Mutating a minibinder against a Crp/Fnr family regulator

The target is a Crp/Fnr family transcriptional regulator from the Bacteroidota/Chlorobiota group.

Target sequence: MKPGESIIKEGSLSSHIAYLKTGLATIHKKGVKGTDQILKILQPGCYIGMQTVLSNKIHQYSASAIEDSTICYIDITSFKDLISRNAQFANELILYLCRDELSYFARFVNVHQKQVDGRLADTILFFSDEVKKSRSFQIPLSRNDIAALICATRESVTRSIKDLSDIGSIRVKGKSFEILNYDLLKIISEKG

Starting binder sequence: GVILVVRPTSPNADAAVEDVYDLLVIWFGDTDEVRRIRERLRREAVASGGKQTEFRIPLPPRR

This is the structural model for those sequences.
């Protein structure tokens, strides 16, 4: 799959779920004003559209590739059979879902209590530490997408990038990010 | 049934077989049965001339 290609589409009847084997993807959902909100960055090893296996058969969110990705589509009946016959896998899946829920709780609190600089620092550190494992990397998201992800305006994201750059914590050119002072960025993330 | 249906988006049948095998290992472990399934899928991919896009796998007896 190429960047921008749809993995699952909100409003479609589900016949398959998707396993992200390699690459990077987003979960997104259309808001009241018709603008897509990015709810999560998906890394390899996740199951996409899984909510349609045991509940509503209509996809409640979209997922799209943001880098070159390999997907494995699994028939819904097949996946349901797998869960019912493999209790260890079902338990691991439940644990994954529980961890995922806690991450949404943390993000909800952070939106209300952290400033944009702190939430942007979180995102940069996430891509550096977890996704790219480098201090110099591409974030394959537009400024509008970053704004959607951290619940800010595009203008606030642009201002925050400049502010973080001005104090010498990062250098940014287009979608290329470099962490110049990791400890300073970490402090901003923690105190933001 | 007890047959898994998987459609990898891999660029060729050899890569697709390996992606299916990796999933089977995640689900059931790297057992003799899973390794036998991998070899069967490899033979099927060769027989299809590399055109196979959907893989039908009987569930192993247990994980």
């Amino acid at each position: 799959m190429k960047p921008g290609e749809s993995i699952i589409k909100e409003g479609s009847l589900s016949s398959h779920i998707a396993y992200l084997k390699t690459g990077l993807a987003t979960i997104h959902k259309k808001g009241v004003k018709g603008t897509d909100q990015i709810l999560k960055i998906l890394q390899p090893g996740c199951y996409i559209g899984m909510q349609t296996v045991l509940s509503n058969k209509i996809h409640q969110y979209s997922a799209s590739a943001i880098e070159d990705s390999t997907i494995c589509y699994i028939d819904i009946t097949s996946f349901k059979d797998l869960i019912s016959r493999n209790a260890q896998f079902a338990n691991e899946l439940i644990l994954y879902l529980c961890r995922d829920e806690l991450s949404y709780f943390a993000r909800f609190v952070n939106v209300h209590q952290k400033q944009v600089d702190g939430r942007l620092a979180d995102t940069i550190l996430f891509f550096s530490d977890e996704v790219k494992k480098s201090r110099s990397f591409q974030i394959p998201l537009s400024r509008n997408d970053i704004a959607a992800l951290i619940c800010a305006t595009r203008e606030s994201v642009t201002r925050s990038i400049k502010d973080l750059s001005d104090i010498g914590s990062i250098r940014v050119k287009g979608k290329s990010f470099e962490i110049l002072n990791y400890d300073l960025l970490k402090i901003i993330s923690e105190k933001g | 049934g007890v047959i898994l249906v998987v459609r990898p988006t891999s660029p060729n049948a050899d890569a697709a077989v390996e992606d299916v095998y990796d999933l089977l290992v995640i689900w059931f472990g790297d057992t003799d049965e899973v390794r036998r399934i991998r070899e069967r899928l490899r033979r099927e991919a060769v027989a299809s001339g590399g055109k196979q896009t959907e893989f039908r796998i009987p569930l192993p007896p247990r994980r």

Every structure here is modelled, and every verdict on binding is a prediction drawn from those models rather than a measurement.

Problem 1. The template, meaning the best design so far, is at first the starting binder. Can the Val2Glu variant out-bind it?

Solution. No, it is predicted to tie. Val2, in the binder's opening loop, rests against target Arg85, while glutamate only grazes that arginine and target Asp81. An acid could pair with arginine, but no salt bridge appears. The template keeps Val2.

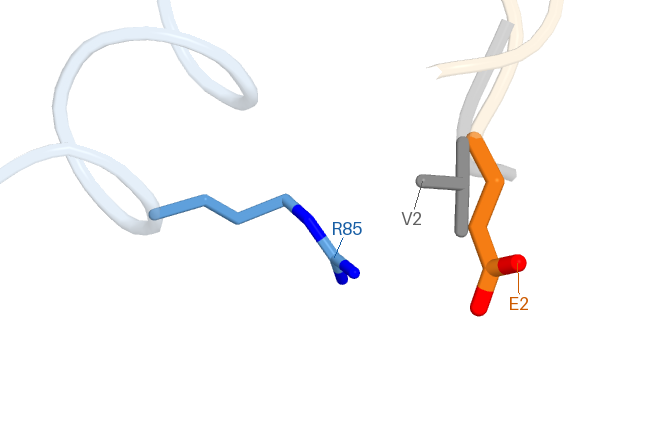
Val2Glu beside target Arg85, with the old side chain in gray, the new one in orange and the target in blue. Dashes in these pictures mark polar contacts in a single prediction; the text counts only contacts that most of the models share.

Problem 2. Would Val6Ile be a step backward for this binder?

Solution. No, it is a predicted step forward. On the binder's first strand, valine lightly brushes target Cys72, Tyr73 and Ile74, and isoleucine brushes Cys72 and Tyr73. These contacts do not explain the gain, though the extra carbon may improve local packing while keeping the branched shape that suits a strand. Ile6 joins the template.

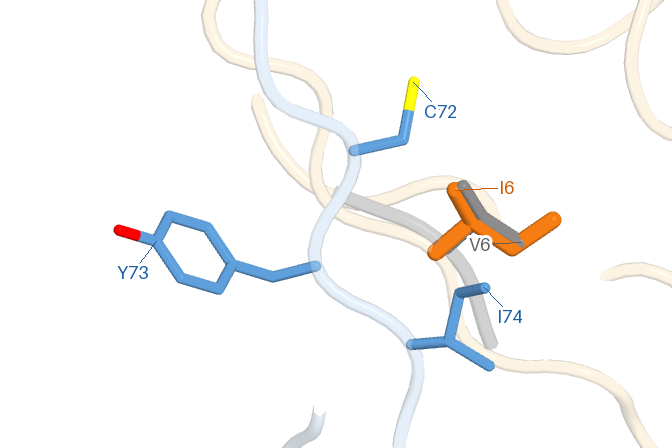
Val6Ile with target Cys72, Tyr73 and Ile74.

Problem 3. Is Leu23Phe likely to be harmful to binding?

Solution. Yes, it is predicted to be very harmful. Leu23, on the binder's first helix, nestles against target Tyr19 and Cys72. Phenylalanine keeps Tyr19 but trades Cys72 for target Tyr47 and Ile74. Binder Ile6 and Thr9 gain contacts, while binder Trp27 loses its packing against target Ile74, as does binder Leu4 against target Ser78. The rigid ring may force a poorer fit on the surrounding interface. Leu23 stays.

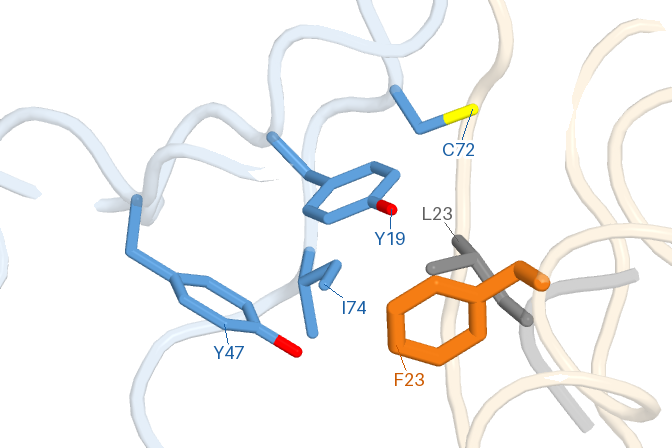
Leu23Phe with target Tyr19, Tyr47, Cys72 and Ile74.

Problem 4. How does the Leu23Trp variant bind the target compared with the template?

Solution. It is predicted to bind far more weakly. Tryptophan keeps leucine's contact with target Tyr19, leaves Cys72, reaches Ile74 and Phe89, and hydrogen bonds to Tyr47. Binder Val2 and Ile6 also gain packing. However, binder Trp27, a helical turn away, loses its hold on target Ile74 and Leu82 and its backbone hydrogen bond to Asn86. The bulky newcomer seems to compete with its neighbour for the same patch. Leu23 stays.

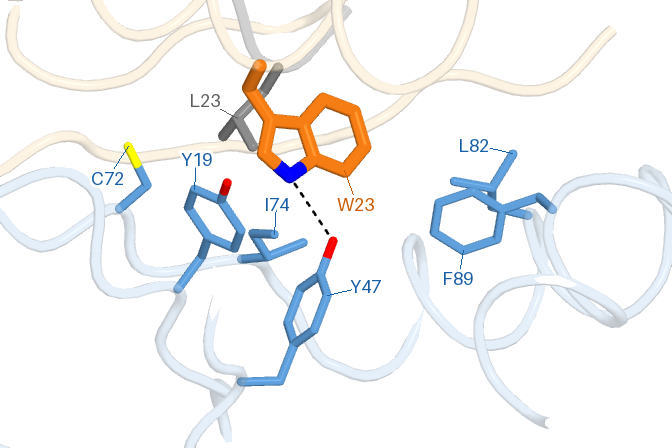
Leu23Trp with target Tyr19, Tyr47, Cys72, Ile74, Leu82 and Phe89.

Problem 5. Can the Asp19Asn variant out-bind the template?

Solution. No, its predicted binding falls short. Asp19, on the binder's first helix, forms a salt bridge with target Lys21. Asparagine is similar in size and still meets the lysine, but offers only a neutral hydrogen bond, so the missing charge is the likely cost. The backbone of binder Pro60 also loses a hydrogen bond to target Arg85. The template keeps Asp19.

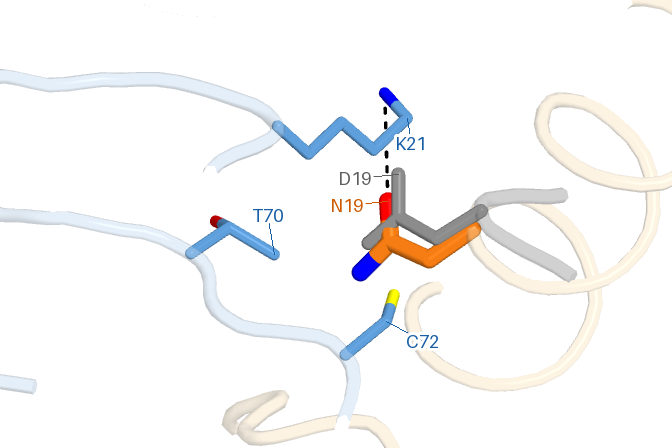
Asp19Asn with target Lys21, Thr70 and Cys72.

Problem 6. Would Leu4Lys be a step backward for this binder?

Solution. Yes, modelled binding worsens. Leu4, on the binder's first strand, lies against target Ser78. Lysine instead makes backbone hydrogen bonds with target Ser78 and Asp75, taking over the Asp75 pairing from binder Val5. Binder Ile6 now pairs with the backbone of target Tyr73, and binder Val2 comes away from target Asp81 and Arg85. This suggests that the strand slips by a residue into a less favorable alignment. Leu4 stays.

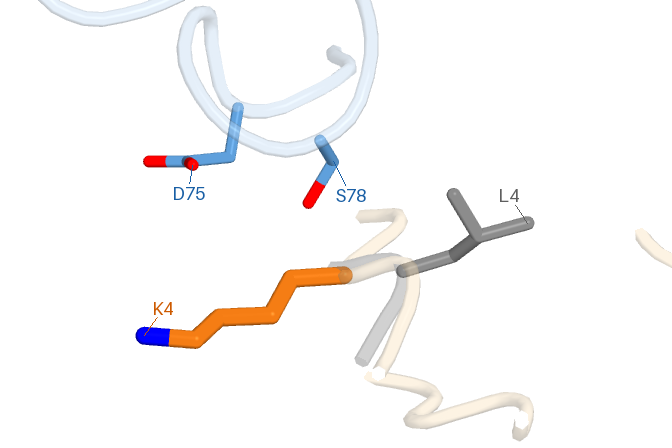
Leu4Lys with target Asp75 and Ser78.

Problem 7. Is Leu23Tyr likely to be harmful to binding?

Solution. No, it is predicted to be neutral. Like phenylalanine, tyrosine keeps target Tyr19 and exchanges Cys72 for Tyr47 and Ile74, but it also hydrogen bonds to Tyr47. Binder Trp27 gives up its own bond to that residue and its contact with Ile74, while binder Leu4 shifts from target Ser78 to Phe79 and Leu82. The hydroxyl's bond may offset the cost of a ring. Tryptophan bonds to Tyr47 too and fares badly, so size and geometry presumably matter as well. Leu23 stays.

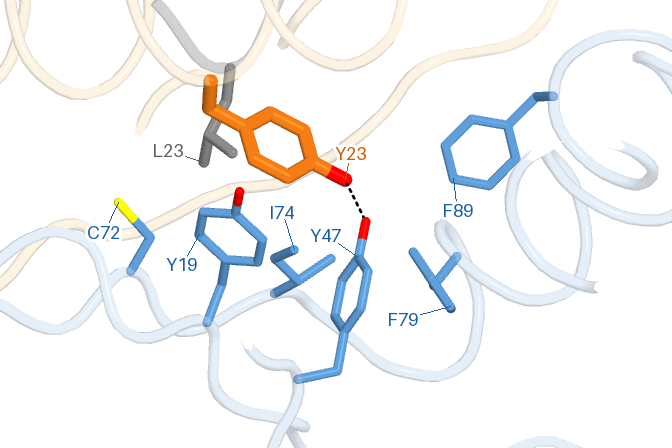
Leu23Tyr with target Tyr19, Tyr47, Cys72, Ile74, Phe79 and Phe89.

Problem 8. How does the Asp19Arg variant bind compared with the template?

Solution. It is expected to bind much more weakly. Arginine lies against target Lys21 and Thr70, but aspartate's salt bridge is gone, and a positive charge now sits beside the positive lysine. The order at this position, acid ahead of neutral amide ahead of base, points to charge as the deciding property. Asp19 stays.

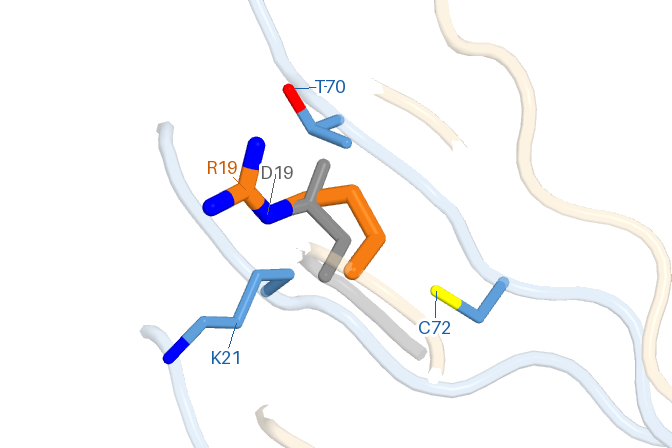
Asp19Arg with target Lys21, Thr70 and Cys72.

Problem 9. Can the Ile6Met variant out-bind the template?

Solution. No, it is predicted to fall short. Where isoleucine only skims target Cys72 and Tyr73, methionine presses against Cys72, as binder Pro8 now does too. The backbone bond from binder Pro60 to target Arg85 is lost. Closer contact brings no benefit here, perhaps because flexible, unbranched methionine supports the strand less well. The template keeps Ile6.

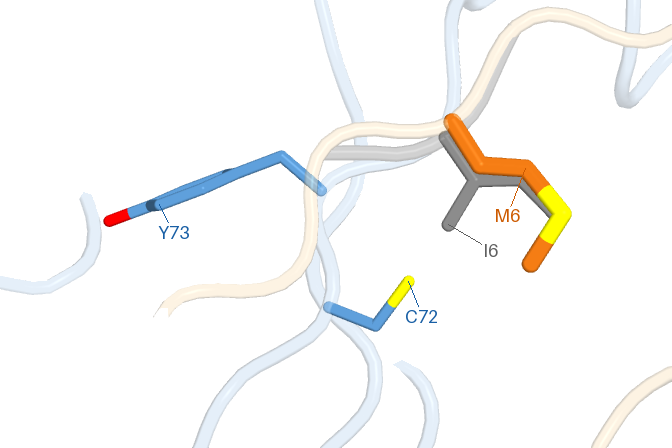
Ile6Met with target Cys72 and Tyr73.

Problem 10. Would Arg62Pro be a step backward for this binder?

Solution. No, the prediction is a step forward. Arg62, in the binder's tail, makes only glancing contact with target Arg85, whereas proline settles against target Asn86. Binder Thr9 picks up target Met1. Proline may help by stiffening the tail and removing a positive charge near Arg85. Binder Pro60 again loses its bond to that arginine, so the bond appears dispensable. Pro62 joins the template.

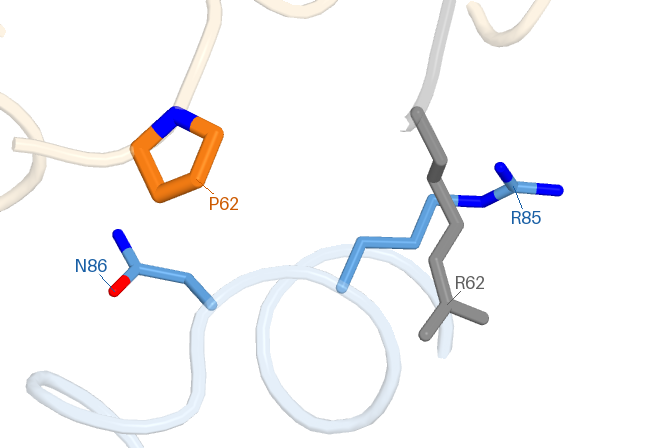
Arg62Pro with target Arg85 and Asn86, the old binder overlaid on the new pose.

Problem 11. Is Leu4His likely to be harmful to binding?

Solution. Yes, the predicted harm is large. Leucine's packing against target Ser78 gives way to faint contacts with target Tyr73, Ile74, Asp75 and Ser78, and binder Val5 no longer rests on Asp75. A flat, polar ring probably seats this strand less well than a nonpolar side chain does. Leu4 stays.

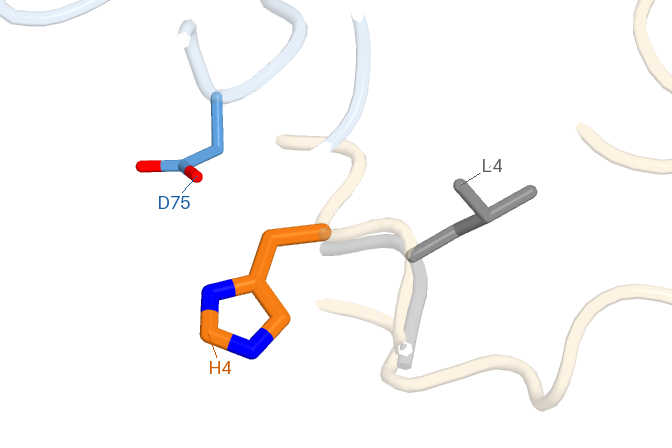
Leu4His with target Asp75, the old binder overlaid on the new pose.

Problem 12. How does the Ser10Asn variant bind compared with the template?

Solution. It is predicted to bind more tightly. Ser10, in the loop after the binder's first strand, hardly reaches target Thr70. The longer asparagine sits against it while remaining polar, which plausibly accounts for the gain, even though binder Thr9 loses its contact with target Met1. Asn10 joins the template.

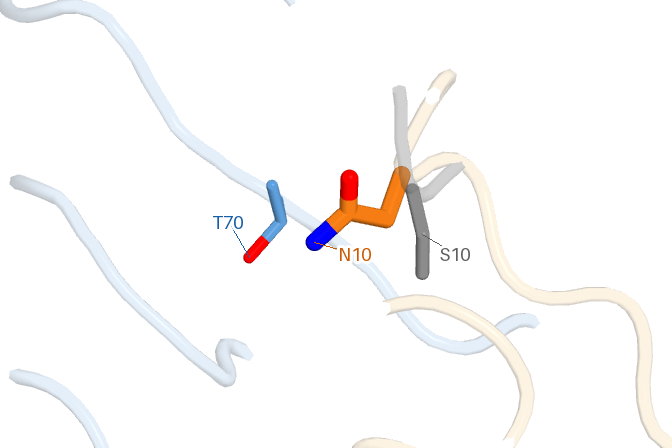
Ser10Asn with target Thr70.

Problem 13. Can the Thr9Tyr variant out-bind the template?

Solution. No, its computed binding falls short. Binder Thr9, in the same loop, touches target Ile71 and Tyr73 and hydrogen bonds to the Ile71 backbone through both its own backbone and its hydroxyl. Tyrosine keeps the packing and backbone pairing and adds target Met1, but loses the side-chain bond. Its hydroxyl is probably too far out to substitute. Thr9 stays.

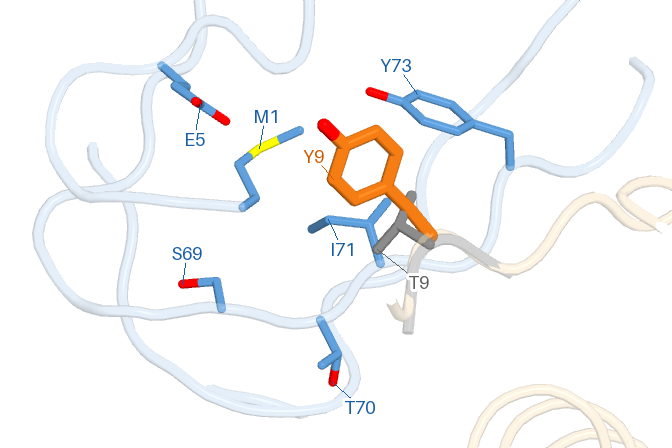
Thr9Tyr with target Met1, Glu5, Ser69, Thr70, Ile71 and Tyr73.

Problem 14. Would Thr9Leu be a step backward for this binder?

Solution. Yes, predicted binding worsens. Leucine preserves the backbone pairing with target Ile71 and the packing against Ile71 and Tyr73, but has no hydroxyl to offer. Binder Asn10 also slips off target Thr70. Both replacements for threonine lose the same side-chain hydrogen bond, which strengthens the case that it matters. Thr9 stays.

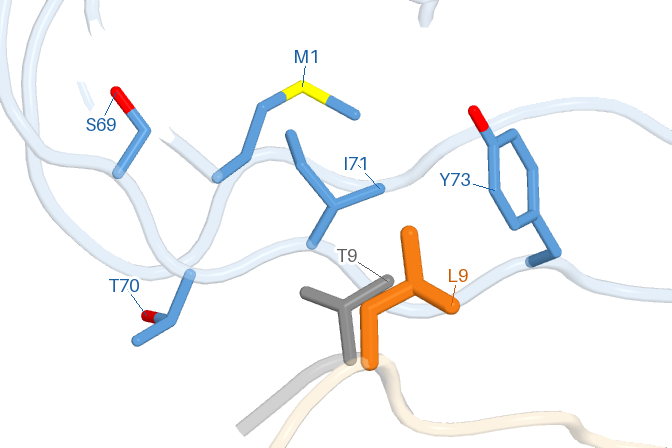
Thr9Leu with target Met1, Ser69, Thr70, Ile71 and Tyr73.

Problem 15. Is Leu4Val likely to be harmful to binding?

Solution. Yes, it is expected to be harmful. Valine still meets target Ser78, binder Ile3 gains a backbone hydrogen bond to that serine, and binder Ile6 closes on target Cys72. Against this, packing is lost between binder Val5 and target Asp75, and between binder Leu59 and target Arg85. Being nonpolar is apparently not enough, and leucine's length or shape may count too. Leu4 stays.

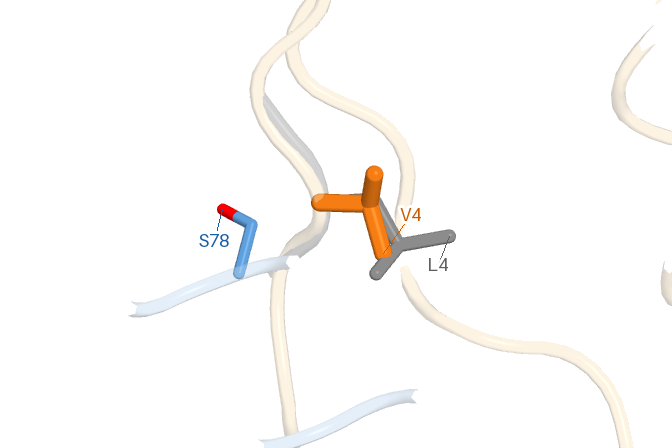
Leu4Val with target Ser78.

Problem 16. How does the Val5Ile variant bind compared with the template?

Solution. It is predicted to bind about as well. On the binder's first strand, both residues lie against target Asp75, pair with its backbone and make a backbone hydrogen bond to target Ser78. Binder Ile3 gains a backbone bond to Ser78, with no evident benefit. This position seems to work largely through its backbone, so an extra carbon changes little. The template keeps Val5.

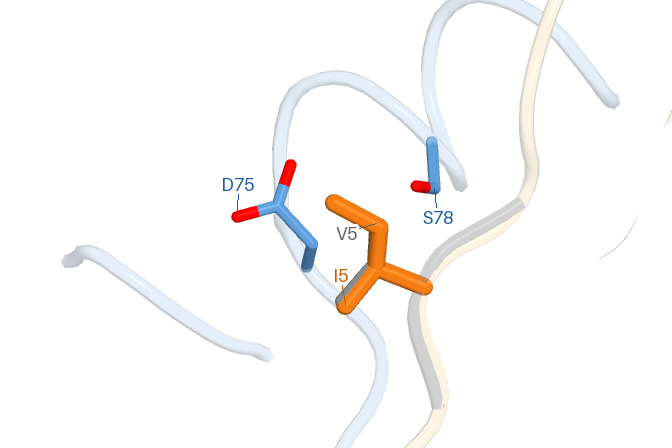
Val5Ile with target Asp75 and Ser78.

The best design overall is the template from trial 12, carrying Val6Ile, Ser10Asn and Arg62Pro. It is predicted to bind far better than the starting binder, and its interface is modelled with confidence.

Final binder sequence: GVILVIRPTNPNADAAVEDVYDLLVIWFGDTDEVRRIRERLRREAVASGGKQTEFRIPLPPPR

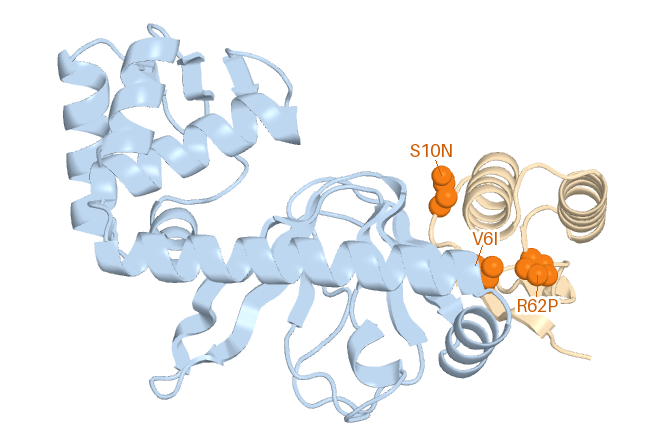
The final complex, with the target in pale blue, the binder in pale orange and the side chains of binder Ile6, Asn10 and Pro62 as orange spheres.

Against this target, the predictions favor a binder strand and adjoining loop that pair with the target's backbone: binder Val5 with Asp75, Arg7 with Tyr73, and Thr9 with Ile71. Along this stretch they prefer leucine at position 4, valine or isoleucine at 5, isoleucine at 6, threonine with its short-reach hydroxyl at 9, and asparagine at 10 to meet target Thr70.

On the binder's helix, they favor negative charge facing target Lys21, supplied by Asp19 and Asp22, and a moderately sized Leu23 against target Tyr19, Cys72 and Ile74, with tyrosine tolerated. Binder Trp27 covers target Ile74, Leu82 and Phe89, and binder Phe28 joins it on Leu82. Near the chain ends, binder Val2 and Leu59 meet target Arg85, the favored Pro62 rests on target Asn86, and binder Arg63 forms a salt bridge with target Glu92. The roles of binder Arg7, Asp22, Trp27, Phe28, Leu59 and Arg63 rest on modelled contacts alone, since no trial mutates them.

The predictions disfavor removing or reversing the charge at binder position 19, phenylalanine or tryptophan at 23, lysine, histidine or valine at 4, methionine at 6, and larger residues that give up threonine's hydrogen bond at 9. Several of these mutations add contacts, so a new contact is best weighed against what it displaces.